# Recognition of a Tdi1 immunity protein domain by a minibinder

Target sequence: MNRVMNALRGDWGWTGVDFAEIIAVSRMGHLLLSDTAGTIHYLDPETRELICLGGEEQARQYLADPEVSLVWQAEKLVQAAQERLGPPEAEEVYTLTPDALLAGDYDVENLTVMPLAELISFAGQVAWQTRNMADNTPIKLKSND

Starting binder sequence: GSVPVRIRSRERVKEMARRFLRGEPPPIEPNDYAEENGEHVEVTVEDKNSLPEYQIEQLKKKFGIQ

The target is a Sphingomonadaceae protein containing the C-terminal domain of the T6SS immunity protein Tdi1. The 66-residue binder lays a strand along each side of target residues Asn136 to Asn144. Its first helix reaches target Glu49, Leu70 and Tyr106, while its second covers target Pro98 and Phe122.

All structures and changes in binding described here are predictions, not measurements. Each mutant is compared with the baseline, the best design up to that point. Residues belong to the binder unless marked as the target's.

## The strands and helices

The first mutant has serine in place of Ile7, tyrosine in place of Ala34 and glutamine in place of Val45. It is predicted to bind far more weakly. Originally, Ile7 nestles among target Leu101, Leu102 and Met133, Ala34 touches target Pro138, and Val45 rests on target Phe122. The mutant cannot be placed reliably on the target. Making two nonpolar strand contacts polar is a plausible cause, but no single change can be blamed.

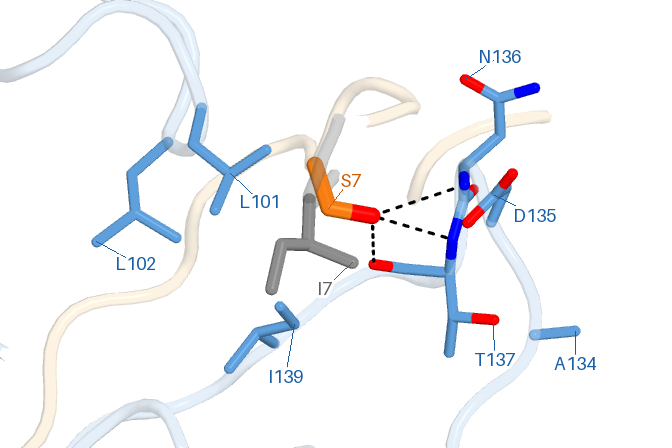
Serine (orange) in place of Ile7 (gray), with target residues including Leu101, Leu102 and Ile139 in blue. In every panel, a dashed line is a polar contact in that particular model; a bond that most other predictions lack is treated as absent in the text.

In the model, lysine in place of Arg10, aspartate in place of Glu42 and valine in place of Pro52 render the binder stickier. In the first helix, Lys10 still touches target Glu49 but lacks arginine's hydrogen bonds to the target backbone. On the second strand, where Glu42 only grazes the target, Asp42 forms a salt bridge with target Lys142. In the second helix, Val52 keeps proline's contact with target Phe122 and adds target Ser143. Either gain may contribute, and all three changes enter the baseline.

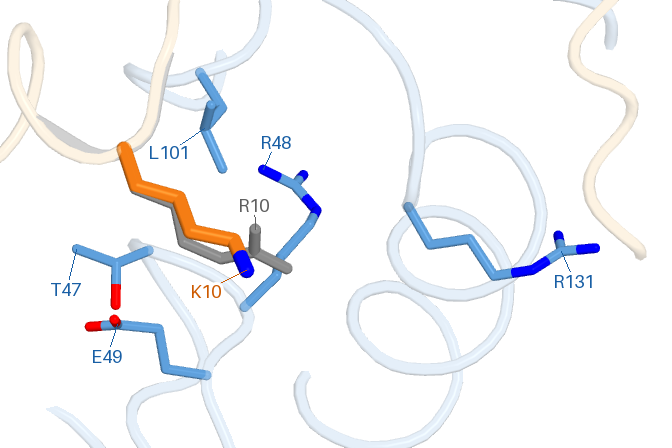
Lysine in place of Arg10, near target Thr47, Arg48 and Glu49.

## Around the second strand

For the mutant with aspartate in place of His40, lysine in place of Asp47 and lysine in place of Val52, predicted affinity falls. Lys47 gains a salt bridge to target Asp11, and Lys52 keeps valine's partners. Asp40, however, largely withdraws from target Pro138, Ile139 and Lys140, and Ser9 and Arg12 lose their bonds to target Asp135. These losses may outweigh the new ion pair.

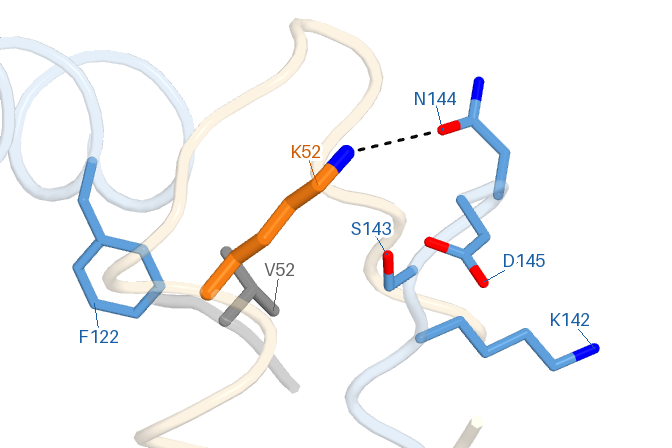
Lysine in place of Val52, near target Phe122 and Ser143.

Next is asparagine in place of His40, and computed affinity is maintained. From the loop before the second strand, asparagine gives up histidine's contact with target Lys140 but hydrogen-bonds to the backbone of target Ile139. The trade appears even, and the baseline keeps histidine.

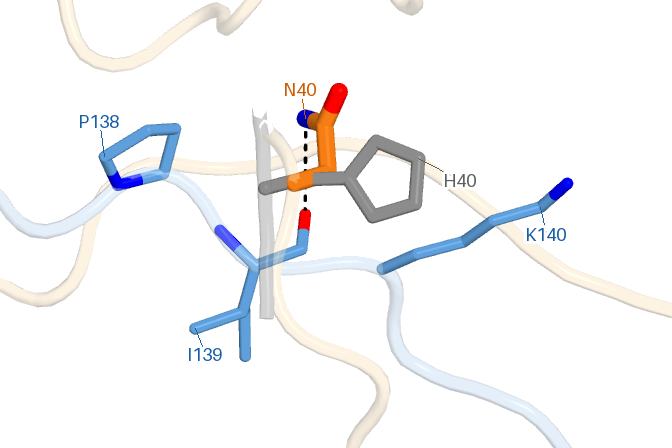
Asparagine in place of His40, beside target Pro138, Ile139 and Lys140.

Arginine in place of Val41 is predicted to weaken binding greatly. Valine lies against target Met133 while its backbone pairs with target Pro138 and Lys140. Arginine makes no lasting contact, and the whole binder shifts. A long, charged side chain probably cannot fit where a compact, strand-favoring one supports the pairing.

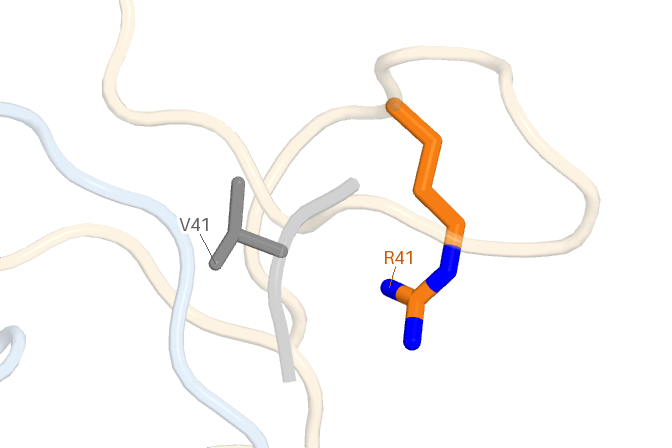
Arginine in place of Val41, with the previous binder superimposed on the new pose.

Proline in place of Glu46 makes the modelled binder stickier. In this loop after the second strand, the glutamate backbone hydrogen-bonds to target Gln125, whereas proline hardly meets the target. Elsewhere, Ile56 gains contact with target Ser143 while Ile7 loses some packing. The contacts do not explain the improvement, though proline may stiffen the loop in a useful shape. Pro46 joins the baseline.

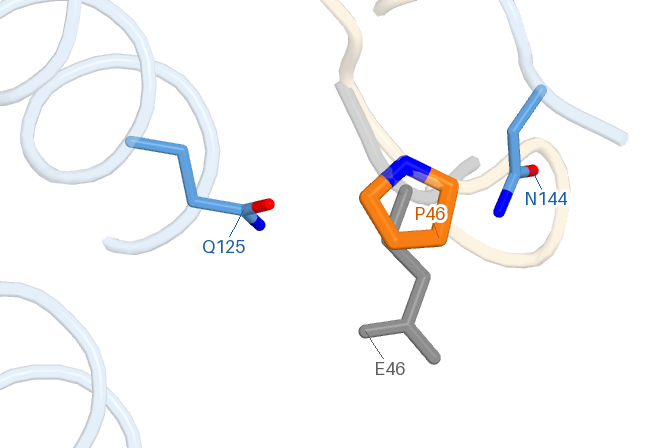
Proline in place of the binder's Glu46, near target Gln125 and Asn144.

With tyrosine in place of Asp42, predicted affinity drops below the new baseline. The ring lies against target Lys140 and Lys142, but the salt bridge to the latter is gone. Beside these lysines, a well-placed negative charge seems worth more than added surface, and Asp42 stays.

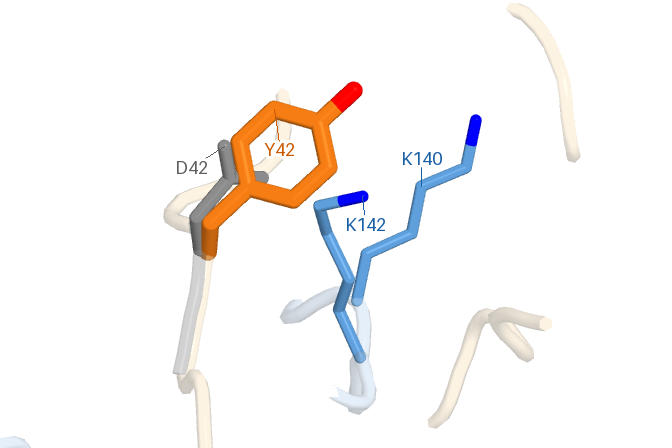
Tyrosine in place of Asp42, with target Lys140 and Lys142.

## The amino terminus, helices and loops

The next change is leucine in place of Val3, and computed affinity worsens. Valine pairs through its backbone with target Leu141, while leucine here has no stable partner. Gly1 also loses its hydrogen bonds to target Ser143. Valine's stronger preference for strand geometry may help keep the chain's tip aligned.

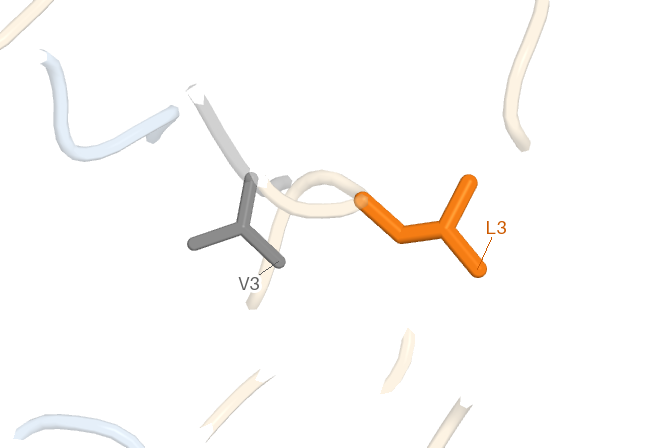
Leucine in place of Val3, with the previous binder overlaid on the new pose.

Phenylalanine in place of Leu21 is predicted to leave binding about the same. From the first helix, leucine covers target Leu70, Val71 and Ala74, whereas the ring covers target Ala74, Lys76 and Leu77. One mostly nonpolar footprint apparently serves as well as the other, and Leu21 remains.

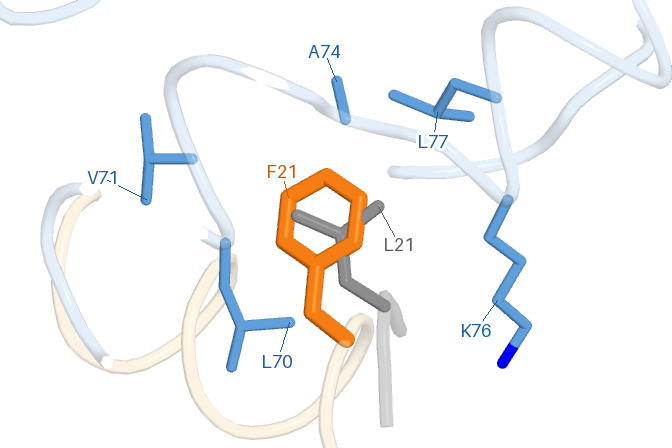
Phenylalanine in place of Leu21, among target Leu70, Val71, Ala74, Lys76 and Leu77.

Asparagine in place of His40, now alongside Pro46, renders the modelled binder no more or less sticky. It retains target Pro138 and Ile139 as neighbors and loses target Lys140, this time without a new hydrogen bond. The remaining packing may be all this position needs. The baseline is unchanged.

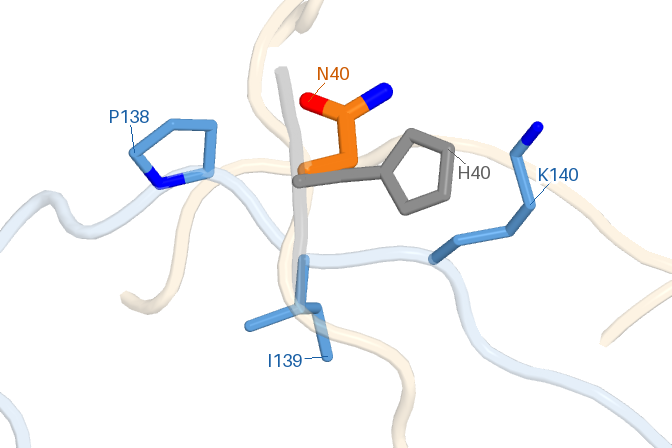
Asparagine in place of His40, with target Pro138 to Lys140.

For the mutant with valine in place of Thr44, lysine in place of Asp47 and alanine in place of Gln55, expected affinity stays level. Val44 preserves threonine's contacts, and Lys47 adds backbone pairing with target Asn144. Ala55 keeps only target Pro98, giving up glutamine's wider packing and its hydrogen bond to the backbone of target Asp99. Gains and losses may cancel, and none of the changes is retained.

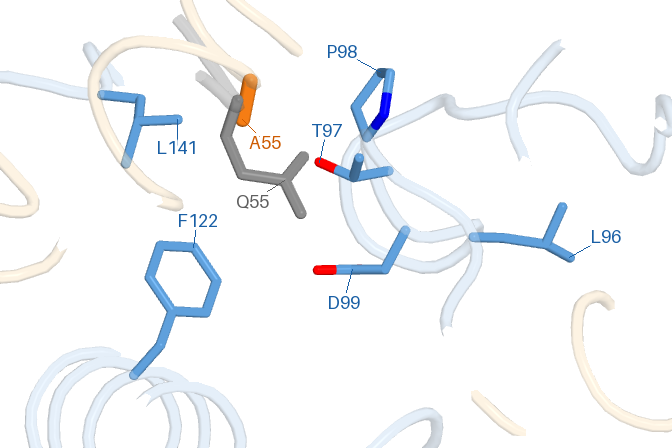
Alanine in place of Gln55, near target Thr97, Pro98, Asp99 and Phe122.

Glutamate in place of Phe20 follows, and predicted affinity holds. Phenylalanine, in the first helix, leans on target Lys76, Leu77 and Tyr106. Glutamate still touches the tyrosine and forms a salt bridge with the lysine, which plausibly repays the lost packing. The baseline keeps Phe20.

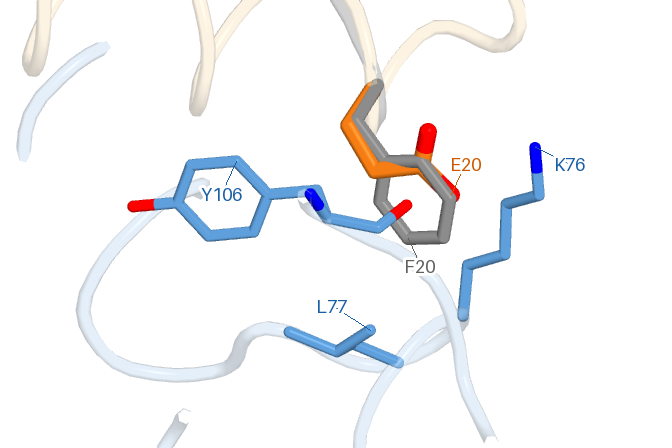
Glutamate in place of Phe20, with target Lys76, Leu77 and Tyr106.

## Along and beyond the first strand

Leucine in place of Ile7 is predicted to have little effect on binding. Backbone pairing with target Asn136 and Thr137 persists, and the side chain stays on target Thr130 while exchanging target Ile139 for target Met133. The site seems to accept either nonpolar isomer, and isoleucine stays.

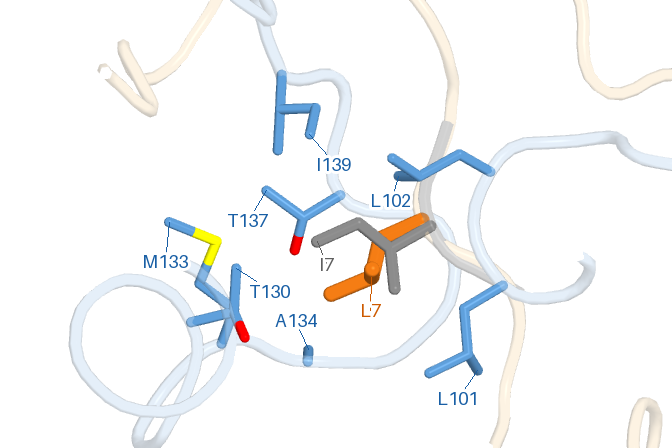
Leucine in place of Ile7, near target Thr130, Met133 and Ile139.

In the model, asparagine in place of Arg6, glutamate in place of Arg8 and tyrosine in place of Ser9 render the binder far less sticky. In the baseline, Arg6 hydrogen-bonds to target Asn136 and Ser9 touches target Asp135. Arg8 bonds to the backbone of target Ala100, Ala103 and Gly104 and forms a salt bridge with target Asp105. None of the replacements holds a contact, and the binder moves. Glutamate is a likely culprit, since it would face a like charge and cannot donate arginine's hydrogen bonds, but it is not tested alone.

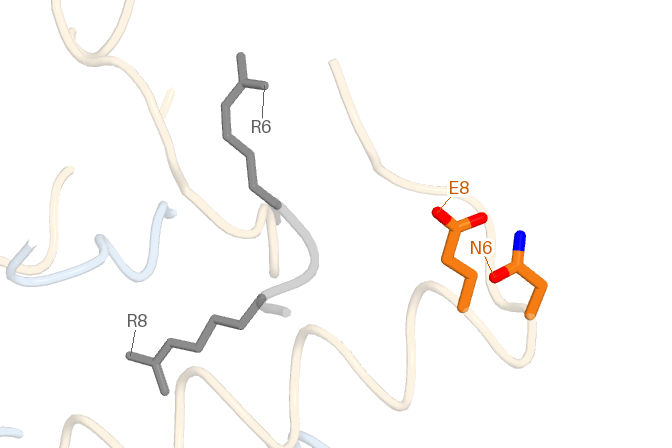
Glutamate in place of Arg8 and asparagine in place of Arg6, with the previous binder superimposed on the new pose.

With threonine in place of Ser2, leucine in place of Val3 and glutamate in place of Ala17, predicted affinity falls steeply. Positions 2 and 3 keep their contacts, although Gly1 again lets go of target Ser143. In the first helix, Glu17 touches target Tyr106 as alanine does, but brings its charge close to target Asp44. That repulsion may add to the cost seen for Leu3 alone.

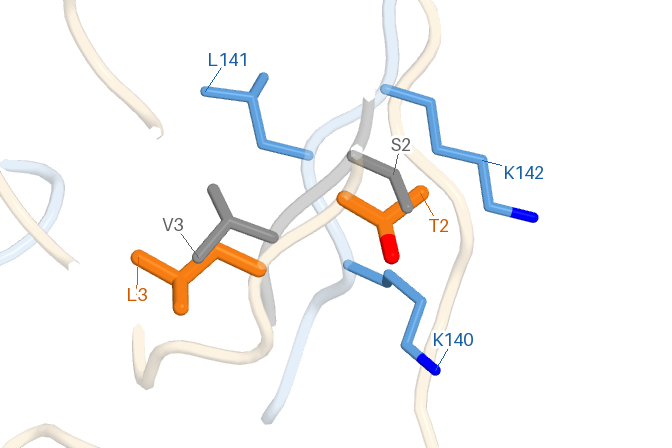
Threonine in place of Ser2 and leucine in place of Val3, beside target Lys140, Leu141 and Lys142.

Another mutant carries aspartate in place of Val3, aspartate in place of Thr44 and tyrosine in place of Asp47. Computed affinity is much worse. Tyr47 gains backbone pairing with target Asn144, but Asp44 loses contact with target Lys142. Ser2 takes over from position 3 in pairing with target Leu141, and Gly1 loses its bonds to target Ser143. This suggests that the strand's tip slips out of register, though the three effects cannot be separated.

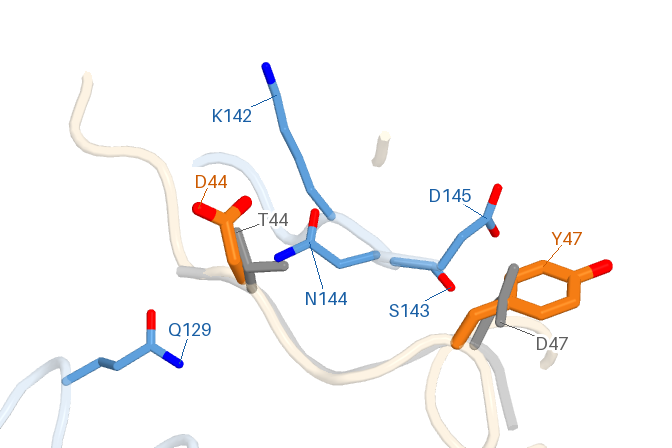
Aspartate in place of Thr44 and tyrosine in place of Asp47, near target Gln129, Lys142, Asn144 and Asp145.

## The second helix

Tyrosine in place of Leu51 is predicted to leave binding essentially unchanged. It keeps leucine's contacts with target Met114, Leu119 and Phe122 and adds hydrogen bonds to target Thr95 and the backbone of target Leu96. These may merely replace bonds to water, or be offset by the lost salt bridge between Glu36 and target Lys140. Leucine is kept.

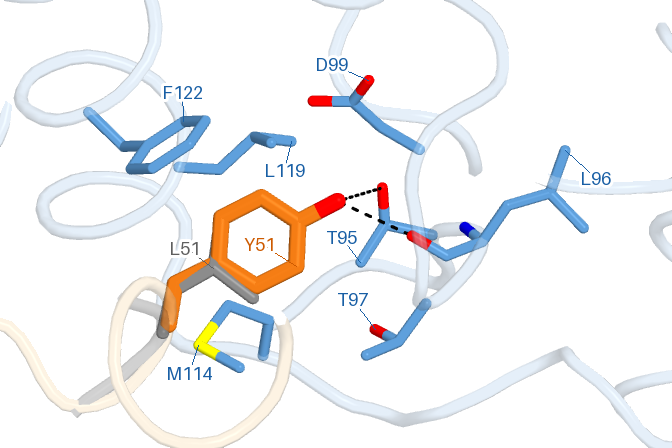
Tyrosine in place of Leu51, with target Thr95, Leu96, Met114, Leu119 and Phe122.

Alanine in place of Val52 leaves the modelled binder about as sticky as before. It loses valine's contacts with target Leu141 and Ser143 but still meets target Phe122, suggesting that the extra reach contributes little. Valine stays in the baseline.

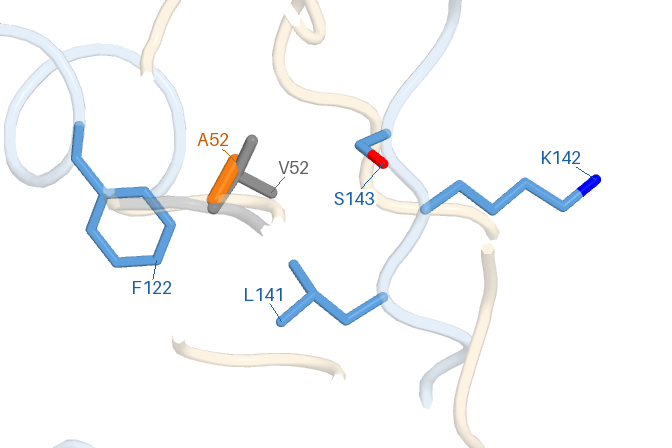
Alanine in place of Val52, near target Phe122, Leu141 and Ser143.

## The whole interface

The best design has lysine in place of Arg10, aspartate in place of Glu42, proline in place of Glu46 and valine in place of Pro52. It is predicted to bind far more strongly than the starting design, with a confidently modelled interface.

Final binder sequence: GSVPVRIRSKERVKEMARRFLRGEPPPIEPNDYAEENGEHVDVTVPDKNSLVEYQIEQLKKKFGIQ

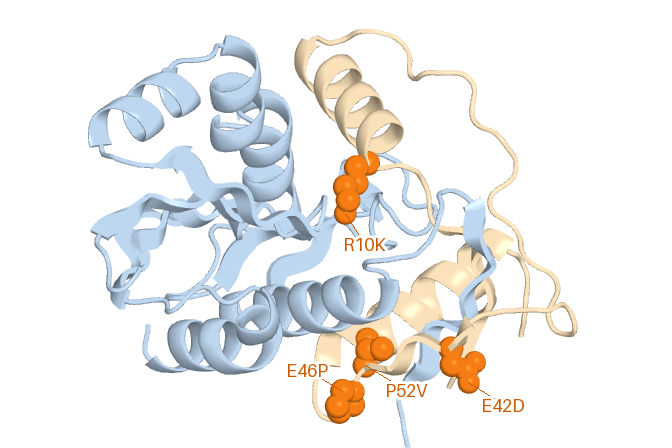
The final complex, with the target pale blue, the binder pale orange and the side chains that differ from the start as orange spheres.

The predictions favor a binder that clasps the target's C-terminal strand between two well-aligned strands of its own. They prefer valine at positions 3 and 41, aspartate at 42 facing target Lys142, and proline at 46. Mutants with several changes also point, less firmly, to nonpolar side chains at 7 and 45 and arginine at 8.

Other positions appear more tolerant: 20 accepts phenylalanine or glutamate, 21 and 51 accept leucine or an aromatic ring, 40 accepts histidine or asparagine, and a small nonpolar residue suffices at 52. The predictions disfavor arginine at 41, tyrosine at 42 and leucine at 3, along with combinations that make the nonpolar strand contacts polar or place acidic side chains at 8 or 17, near the target's own aspartates.